Engineer: The target is a MoaD/ThiS family protein from Betaproteobacteria: MSVVHINLPVPLRKLAKGATSIECQANTVLDALLKLDEIDASISARLLEDDRSALKRYINVYVDGKHISKTGGLQTTLANSSKLEIVTAFAGG

The starting nanobody, numbered sequentially along its chain, is: QVQLQESGGGLVQAGGSLRLSCAASGSSLIFNLMGWYRQAPGKQRELVAVIPEVTPYYADSVKGRFTISRDNAKNTVYLQMDSLRPEDTAVYYCNAKLLGPTGKDYWGQGTQVTVSS

The predicted pose of the binder on its target:
Amino acid sequence: MSVVHINLPVPLRKLAKGATSIECQANTVLDALLKLDEIDASISARLLEDDRSALKRYINVYVDGKHISKTGGLQTTLANSSKLEIVTAFAGG
Amino acid sequence: QVQLQESGGGLVQAGGSLRLSCAASGSSLIFNLMGWYRQAPGKQRELVAVIPEVTPYYADSVKGRFTISRDNAKNTVYLQMDSLRPEDTAVYYCNAKLLGPTGKDYWGQGTQVTVSS
Repeated sequence: MSVVHINLPVPLRKLAKGATSIECQANTVLDALLKLDEIDASISARLLEDDRSALKRYINVYVDGKHISKTGGLQTTLANSSKLEIVTAFAGG
Repeated sequence: QVQLQESGGGLVQAGGSLRLSCAASGSSLIFNLMGWYRQAPGKQRELVAVIPEVTPYYADSVKGRFTISRDNAKNTVYLQMDSLRPEDTAVYYCNAKLLGPTGKDYWGQGTQVTVSS
């Protein structure tokens, strides 16, 4: 299990009581996104399609600055201290 | 050719338990996402649980009662179903996915679970 840091997009920060980032243990990007449901059970439904096999159209994820489409998508493996960034296409406050 | 074979379905009284198993044959591939879906008569197929590597996701209706796990050495996914209710009655389908642009999606033929009151 790798300890990873997830930077939250603005719309999710209220669900995390204003936190801009969360730590969790996860081995893949998909594991990490599902882990966010521990903060609020609705989070993964906002990020992933219903079968949890793909990101919703307006959601982008980066690992250590690289878009996951270049590293294996949701199955991108995570190293200890990896930094995940979740970005919405319509980002805002 | 990949084939998914479910087992462990059957008839059980409410409050009972069943363990479903689904073994993939015809390939040594490790699937990126495995899971269970169910379809009751007259309803659409619905997600029950999925597991990528370690972090399971459960539908709200089964959370706390069902446990998904997988054994990659046996290329098998399991669903432990406890505290079964009549509304859990459905055909349960195993699903295995290779994710990505050329990803594959495989389905079993289904196993009947019937929970009597």

Analyst: Every structure here is a model, and every effect on binding is a prediction drawn from those models.

Engineer: The first step is V54E, in the binder's CDR2. Val54 rests against target Met1 and makes a backbone hydrogen bond to Asp31. Tell me whether the mutation affects binding.

Analyst: It seems to: predicted binding weakens sharply, and no reliable pose emerges. A negative charge beside the target's acidic Asp31 is a plausible cause.

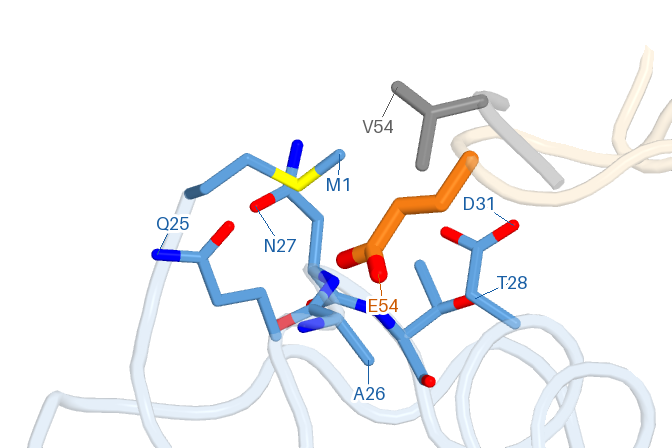
V54E overlaid on the earlier pose near target Met1 and Asp31, with the old side chain gray, the new one orange and target residues blue. In every panel, a dashed line is a polar contact in that particular model; the description keeps to bonds found in a majority of the models.

Engineer: Next is L33N+V54T+L99I. Leu33 in CDR1 touches target Ser53, Val54 meets Met1 and Asp31, and Leu99 in CDR3 touches Ser53 and Gln75. Assess whether this damages binding.

Analyst: It does; predicted binding suffers badly, with no dependable placement. Two nonpolar contacts turn polar and a third changes shape, but I can't assign blame among them.

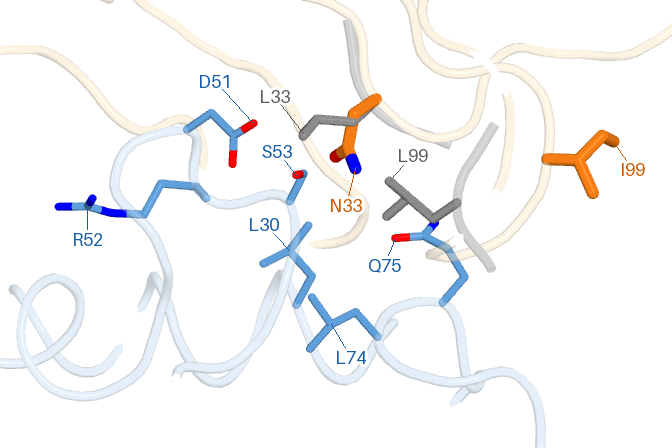
L99I and L33N overlaid on the earlier pose near target Ser53 and Gln75.

Engineer: Pro52 in CDR2 lies against Leu30, Asp31 and Leu34 on a target helix. Does P52G reduce affinity?

Analyst: Yes, predicted affinity falls a long way, and the pose becomes uncertain. Glycine removes the ring and loosens the backbone, which this version of the loop may be unable to afford.

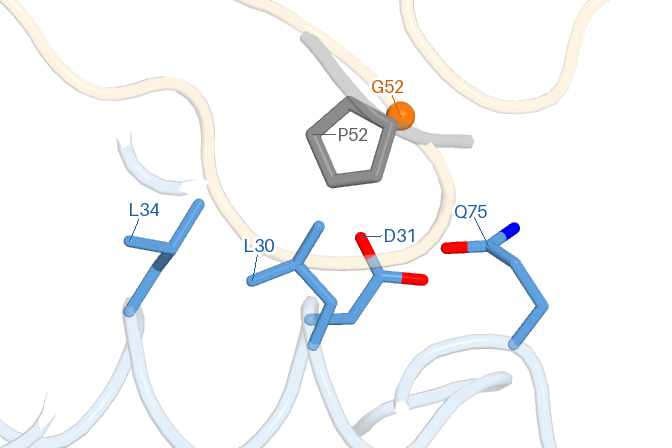
P52G overlaid on the earlier pose near target Leu30, Asp31 and Leu34.

Engineer: Take P52T+Y57Q+L99Q. Pro52 meets that helix, Leu99 meets target Ser53 and Gln75, and Tyr57 in CDR2 touches Leu34 and Arg52, hydrogen bonding to the arginine. Is this tolerated without loss of affinity?

Analyst: No, the predicted loss is large, and no convincing complex forms. All three positions trade packing surface for polar groups, though their separate effects are unknown.

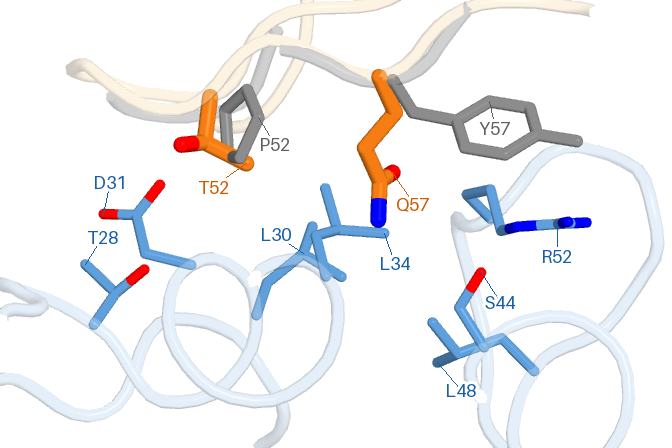
Y57Q and P52T overlaid on the earlier pose near target Asp31, Leu34 and Arg52.

Engineer: Binder Leu33 sits against target Ser53. Is it true that L33R would leave binding unaffected?

Analyst: No, binding is predicted to drop steeply, with no trustworthy pose. A long, charged side chain probably fits poorly where leucine packs, especially near the target's own Arg52.

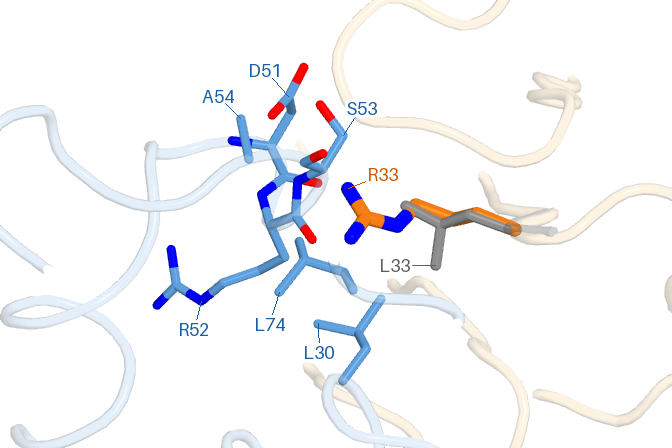
L33R overlaid on the earlier pose near target Arg52 and Ser53.

Engineer: Now L33T+P52Y+E53P. Leu33 touches target Ser53, Pro52 touches the helix, and Glu53 in CDR2 lies close to the similarly charged Asp31. Tell me whether these affect binding.

Analyst: They seem to: modelled binding is far weaker, and the binder finds no settled position. A bulky ring and a relocated proline could distort CDR2, but the threonine may contribute too.

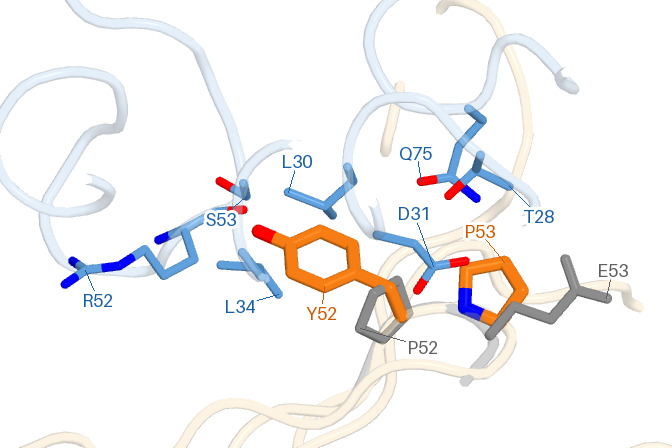
P52Y and E53P overlaid on the earlier pose near target Leu30, Asp31 and Leu34.

Engineer: Assess whether E53S alone, replacing that glutamate beside target Asp31, damages binding.

Analyst: It doesn't; predicted binding improves, and this becomes the best design so far. Binder Ser53 hydrogen bonds to target Asn27 and, through the backbone, to Asp31, although binder Thr55 loses one bond to Asp31. The new bonds probably help, and removing the charge may help in this setting.

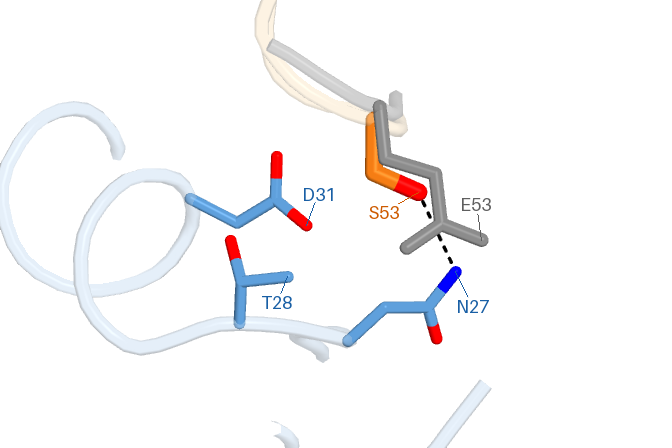
E53S beside target Asn27, Thr28 and Asp31.

Engineer: Asp105 in CDR3 has no lasting contact with the target. With E53S in place, does D105S reduce affinity?

Analyst: No, it raises predicted affinity, so the best design so far now carries E53S+D105S. The serine makes no lasting contact either, so the contacts don't explain the gain.

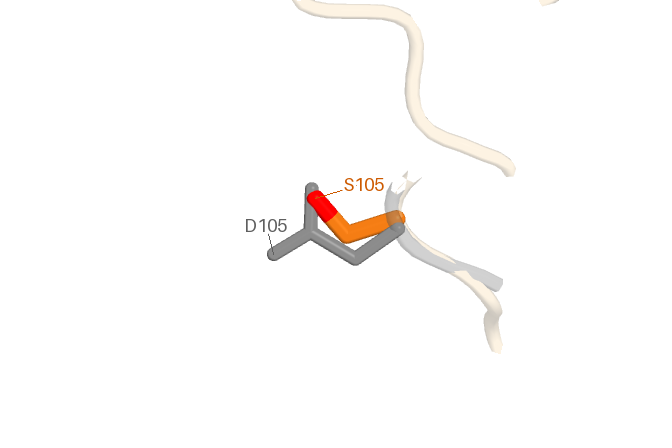
D105S, with no target residue close enough to draw.

Engineer: In this design, Val54 leans on target Met1 and Asp31 and keeps its backbone bond to Asp31. Is V54E tolerated here without loss of affinity?

Analyst: No, much of the predicted affinity is lost. Glu54 keeps those contacts and forms a salt bridge with target Lys35, but brings its charge close to Asp31. Binder Ser53 swaps its Asn27 bond for one to Asp31, and Thr55 rearranges its bonds there. Repulsion and these shifts apparently outweigh the salt bridge.

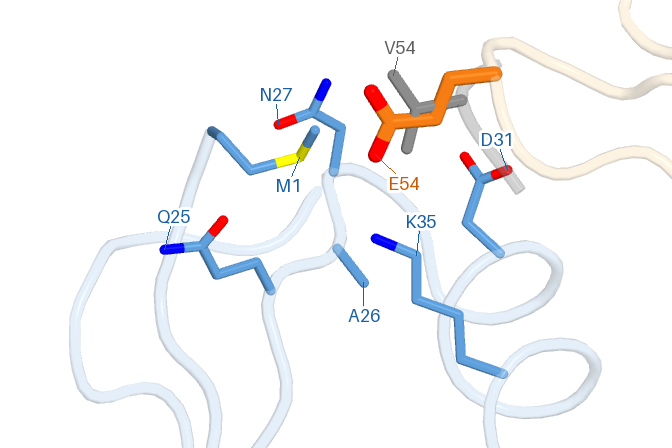
V54E among target Met1, Asn27, Asp31 and Lys35.

Engineer: Binder Ser53 bonds to target Asn27 and Asp31. Is it true that reverting it with S53E would leave binding unaffected?

Analyst: No, predicted binding would drop substantially. Glu53 keeps the backbone bond, but misses Asn27 and returns a negative charge beside Asp31. Binder Val54 stops packing against Asp31, and Thr55 trades one bond to it for another. A glutamate here seems costly when it has no partner.

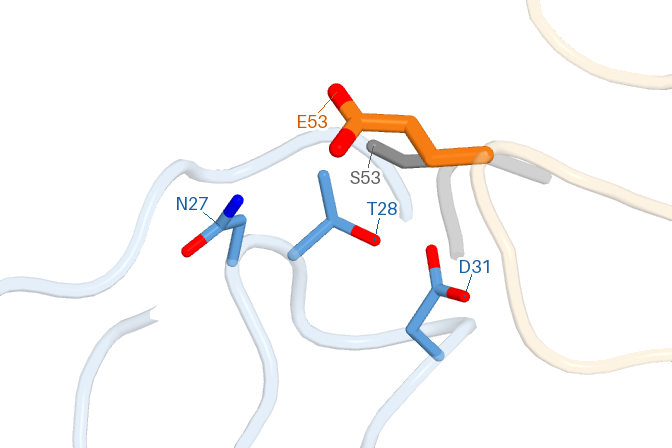
S53E beside target Asn27, Thr28 and Asp31.

Engineer: Pro52 still rests on target Leu30, Asp31 and Leu34. Tell me whether P52G affects binding in the E53S+D105S design.

Analyst: It seems to: predicted binding weakens. Glycine only grazes those residues. Binder Thr55 gains a bond to Asp31, but Ser53 lets go of target Asn27 and Tyr57 comes off Leu34, suggesting that the change spreads along the loop.

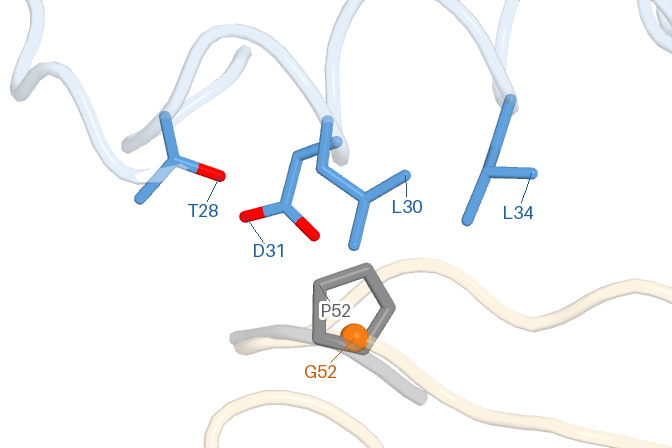
P52G facing target Leu30, Asp31 and Leu34.

Engineer: Tyr57 touches target Leu34 and both packs against and hydrogen bonds to Arg52. Assess whether Y57L damages binding.

Analyst: It does; predicted binding suffers heavily, and the placement is unreliable. Leucine is hydrophobic, but lacks the flat ring and hydroxyl that probably suit an arginine.

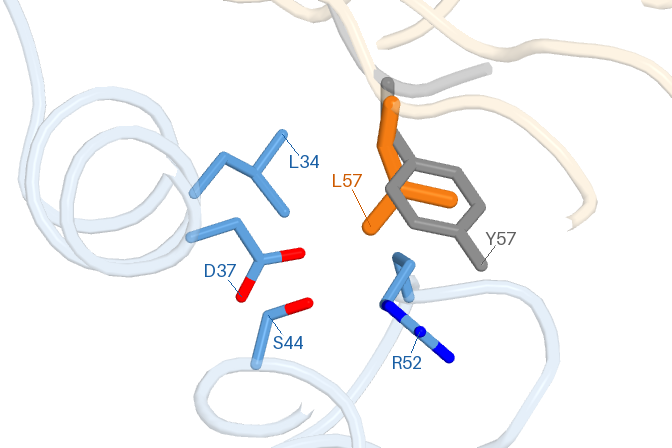
Y57L near target Leu34 and Arg52.

Engineer: Leu99 in CDR3 currently touches only target Ser53. Does L99I reduce affinity?

Analyst: Yes, the predicted reduction is large. Ile99 keeps Ser53 and also reaches Gln75, so the contacts don't account for it. Branching closer to the backbone may suit the loop less well.

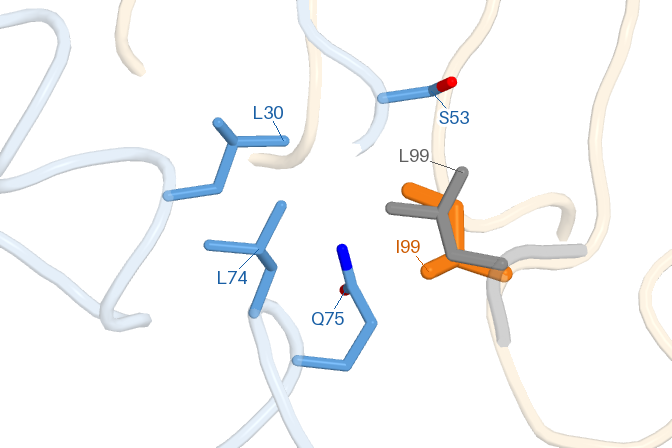
L99I near target Ser53, Leu74 and Gln75.

Engineer: Is Y57I, replacing the tyrosine against target Leu34 and Arg52, tolerated without loss of affinity?

Analyst: No, predicted affinity falls sharply, with no credible pose. As with leucine, nonpolar bulk alone seems a poor substitute for tyrosine.

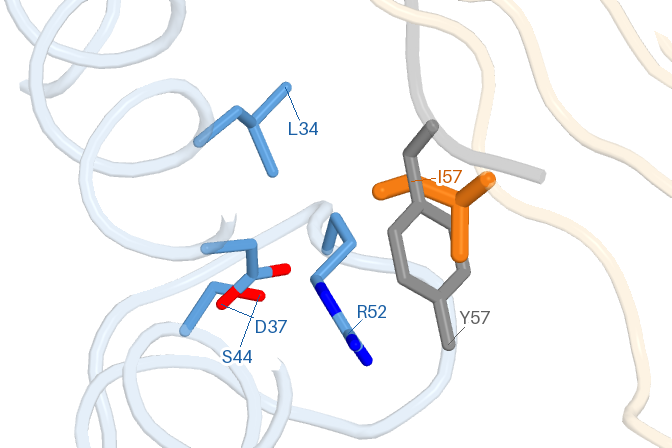
Y57I near target Leu34 and Arg52.

Engineer: Y57S puts a smaller hydroxyl side chain at the same Leu34 and Arg52 contact. Is it true that binding would be unaffected?

Analyst: No, modelled binding would drop greatly, again without a settled complex. Serine is probably too short to reach target Arg52, and offers little surface for packing.

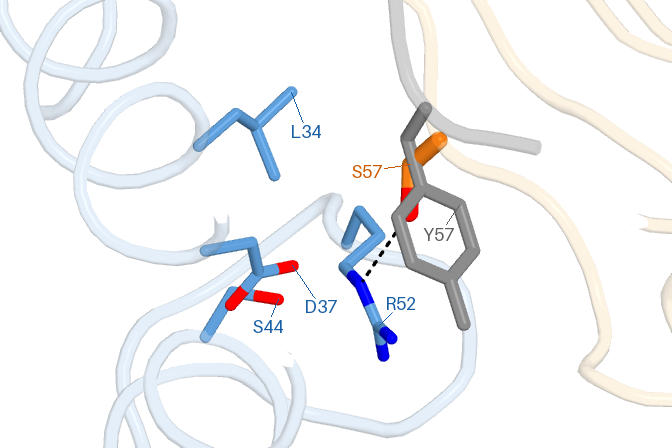
Y57S near target Leu34 and Arg52.

Engineer: Asn32 in CDR1 lies against target Gln75. Tell me whether N32T affects binding.

Analyst: It seems to: predicted binding weakens. Thr32 keeps the contact and adds a hydrogen bond to Gln75, while binder Leu33 picks up target Leu30. Those gains leave the loss unexplained.

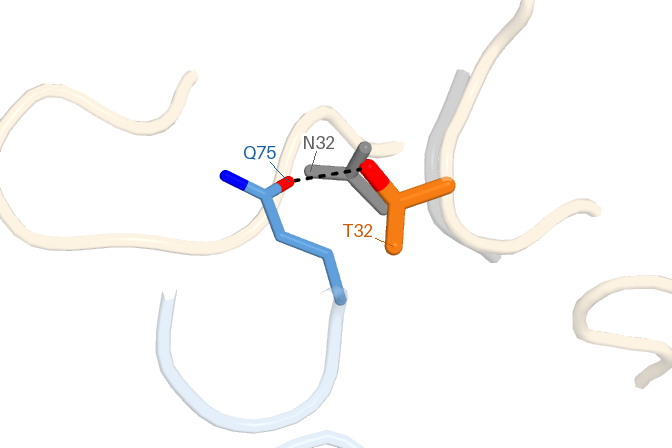
N32T beside target Gln75.

Engineer: Consider L29E+P52G+S53E. Leu29 in CDR1 has no steady target contact, Pro52 rests on Leu30, Asp31 and Leu34, and binder Ser53 bonds to Asn27 and Asp31. Assess whether the combination damages binding.

Analyst: It doesn't; predicted binding improves greatly, making this the best design so far. Glu29 has no steady contact, and Gly52 hardly meets the helix. Glu53 is near Asp31's charge and keeps the backbone bond, but now packs against and hydrogen bonds to target Asn27. Binder Leu99 gains Gln75 and Thr55 exchanges bonds to Asp31, while Val54 loses its packing on Asp31 and Tyr57 leaves Leu34.

P52G and S53E each lose when made singly, so context matters. Glycine might let the glutamate reach Asn27, but L29E is never tested alone, and no single mutation can take the credit.

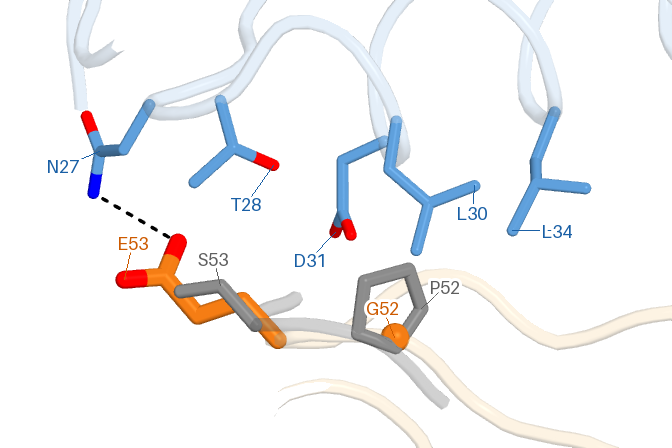
S53E and P52G near target Asn27, Leu30, Asp31 and Leu34.

Engineer: In this design, Tyr57 contacts only target Arg52, through packing and a hydrogen bond. Does Y57R reduce affinity?

Analyst: Yes, predicted affinity drops steeply, and no reliable pose remains. Two arginines may repel, but uncharged replacements lose too, so the missing tyrosine is the likelier common cause.

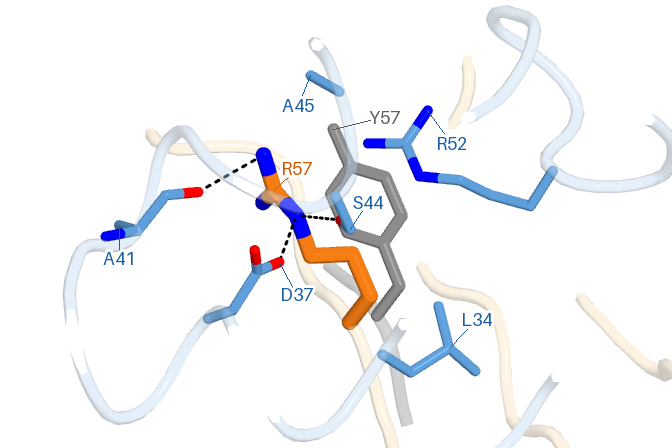
Y57R near target Leu34, Asp37 and Arg52.

Engineer: Leu99 now nestles against target Ser53, Leu74 and Gln75. Is L99N tolerated without loss of affinity?

Analyst: No, the predicted loss is severe, and the complex is uncertain. Polar asparagine probably packs poorly there. Since isoleucine also loses, leucine's shape seems to matter along with its hydrophobicity.

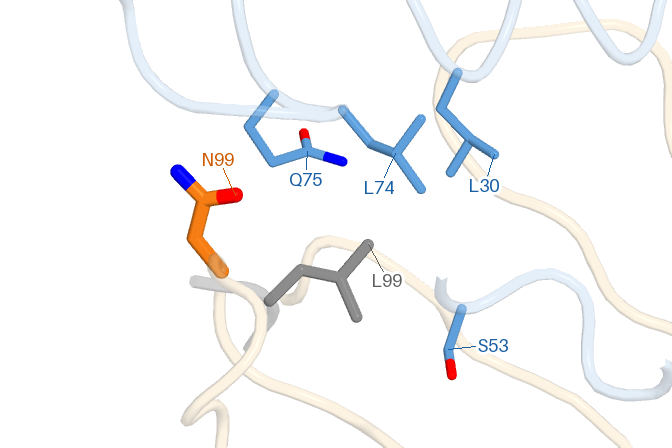
L99N overlaid on the earlier pose near target Ser53, Leu74 and Gln75.

Engineer: Which design is best overall?

Analyst: The one carrying L29E+P52G+D105S, with position 53 back at its original glutamate. It is predicted to bind far better than the start, with a confidently modelled interface. Its sequence is: QVQLQESGGGLVQAGGSLRLSCAASGSSEIFNLMGWYRQAPGKQRELVAVIGEVTPYYADSVKGRFTISRDNAKNTVYLQMDSLRPEDTAVYYCNAKLLGPTGKSYWGQGTQVTVSS

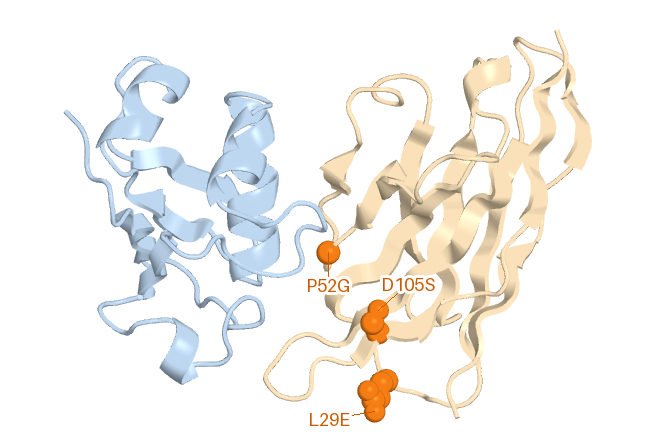
The final complex, with the target pale blue, the binder pale orange and side chains that differ from the start as orange spheres.

Engineer: What does this target want from a binder?

Analyst: The predictions favor a CDR2 that hydrogen bonds around target Asp31. Binder residues 53 to 55 supply backbone bonds, with Val54 against Met1 and Thr55 against Asp31, Leu34 and Lys35. Position 53 does best when it bonds to Asn27, either as serine after Pro52 or as glutamate alongside Gly52 and Glu29.

They also favor tyrosine at binder position 57, whose ring and hydroxyl engage target Arg52, supported by Val50 there and framework Leu47 on Asp51. Around target Ser53, keep binder Leu33, Lys97 and Leu99, with Leu99 extending to Leu74 and Gln75, and Asn32 meeting Gln75. Val50, Leu47, Thr55 and Lys97 are never varied, so their roles rest on modelled contacts alone. Serine is preferred over aspartate at 105, for no visible reason.

The predictions argue against replacing Tyr57 or Leu99, and against glutamate at 54, arginine at 33, threonine at 32, or P52G or S53E alone. An extra hydrogen bond or salt bridge does not guarantee better predicted binding, and mutations that lose separately can still belong to the best combination.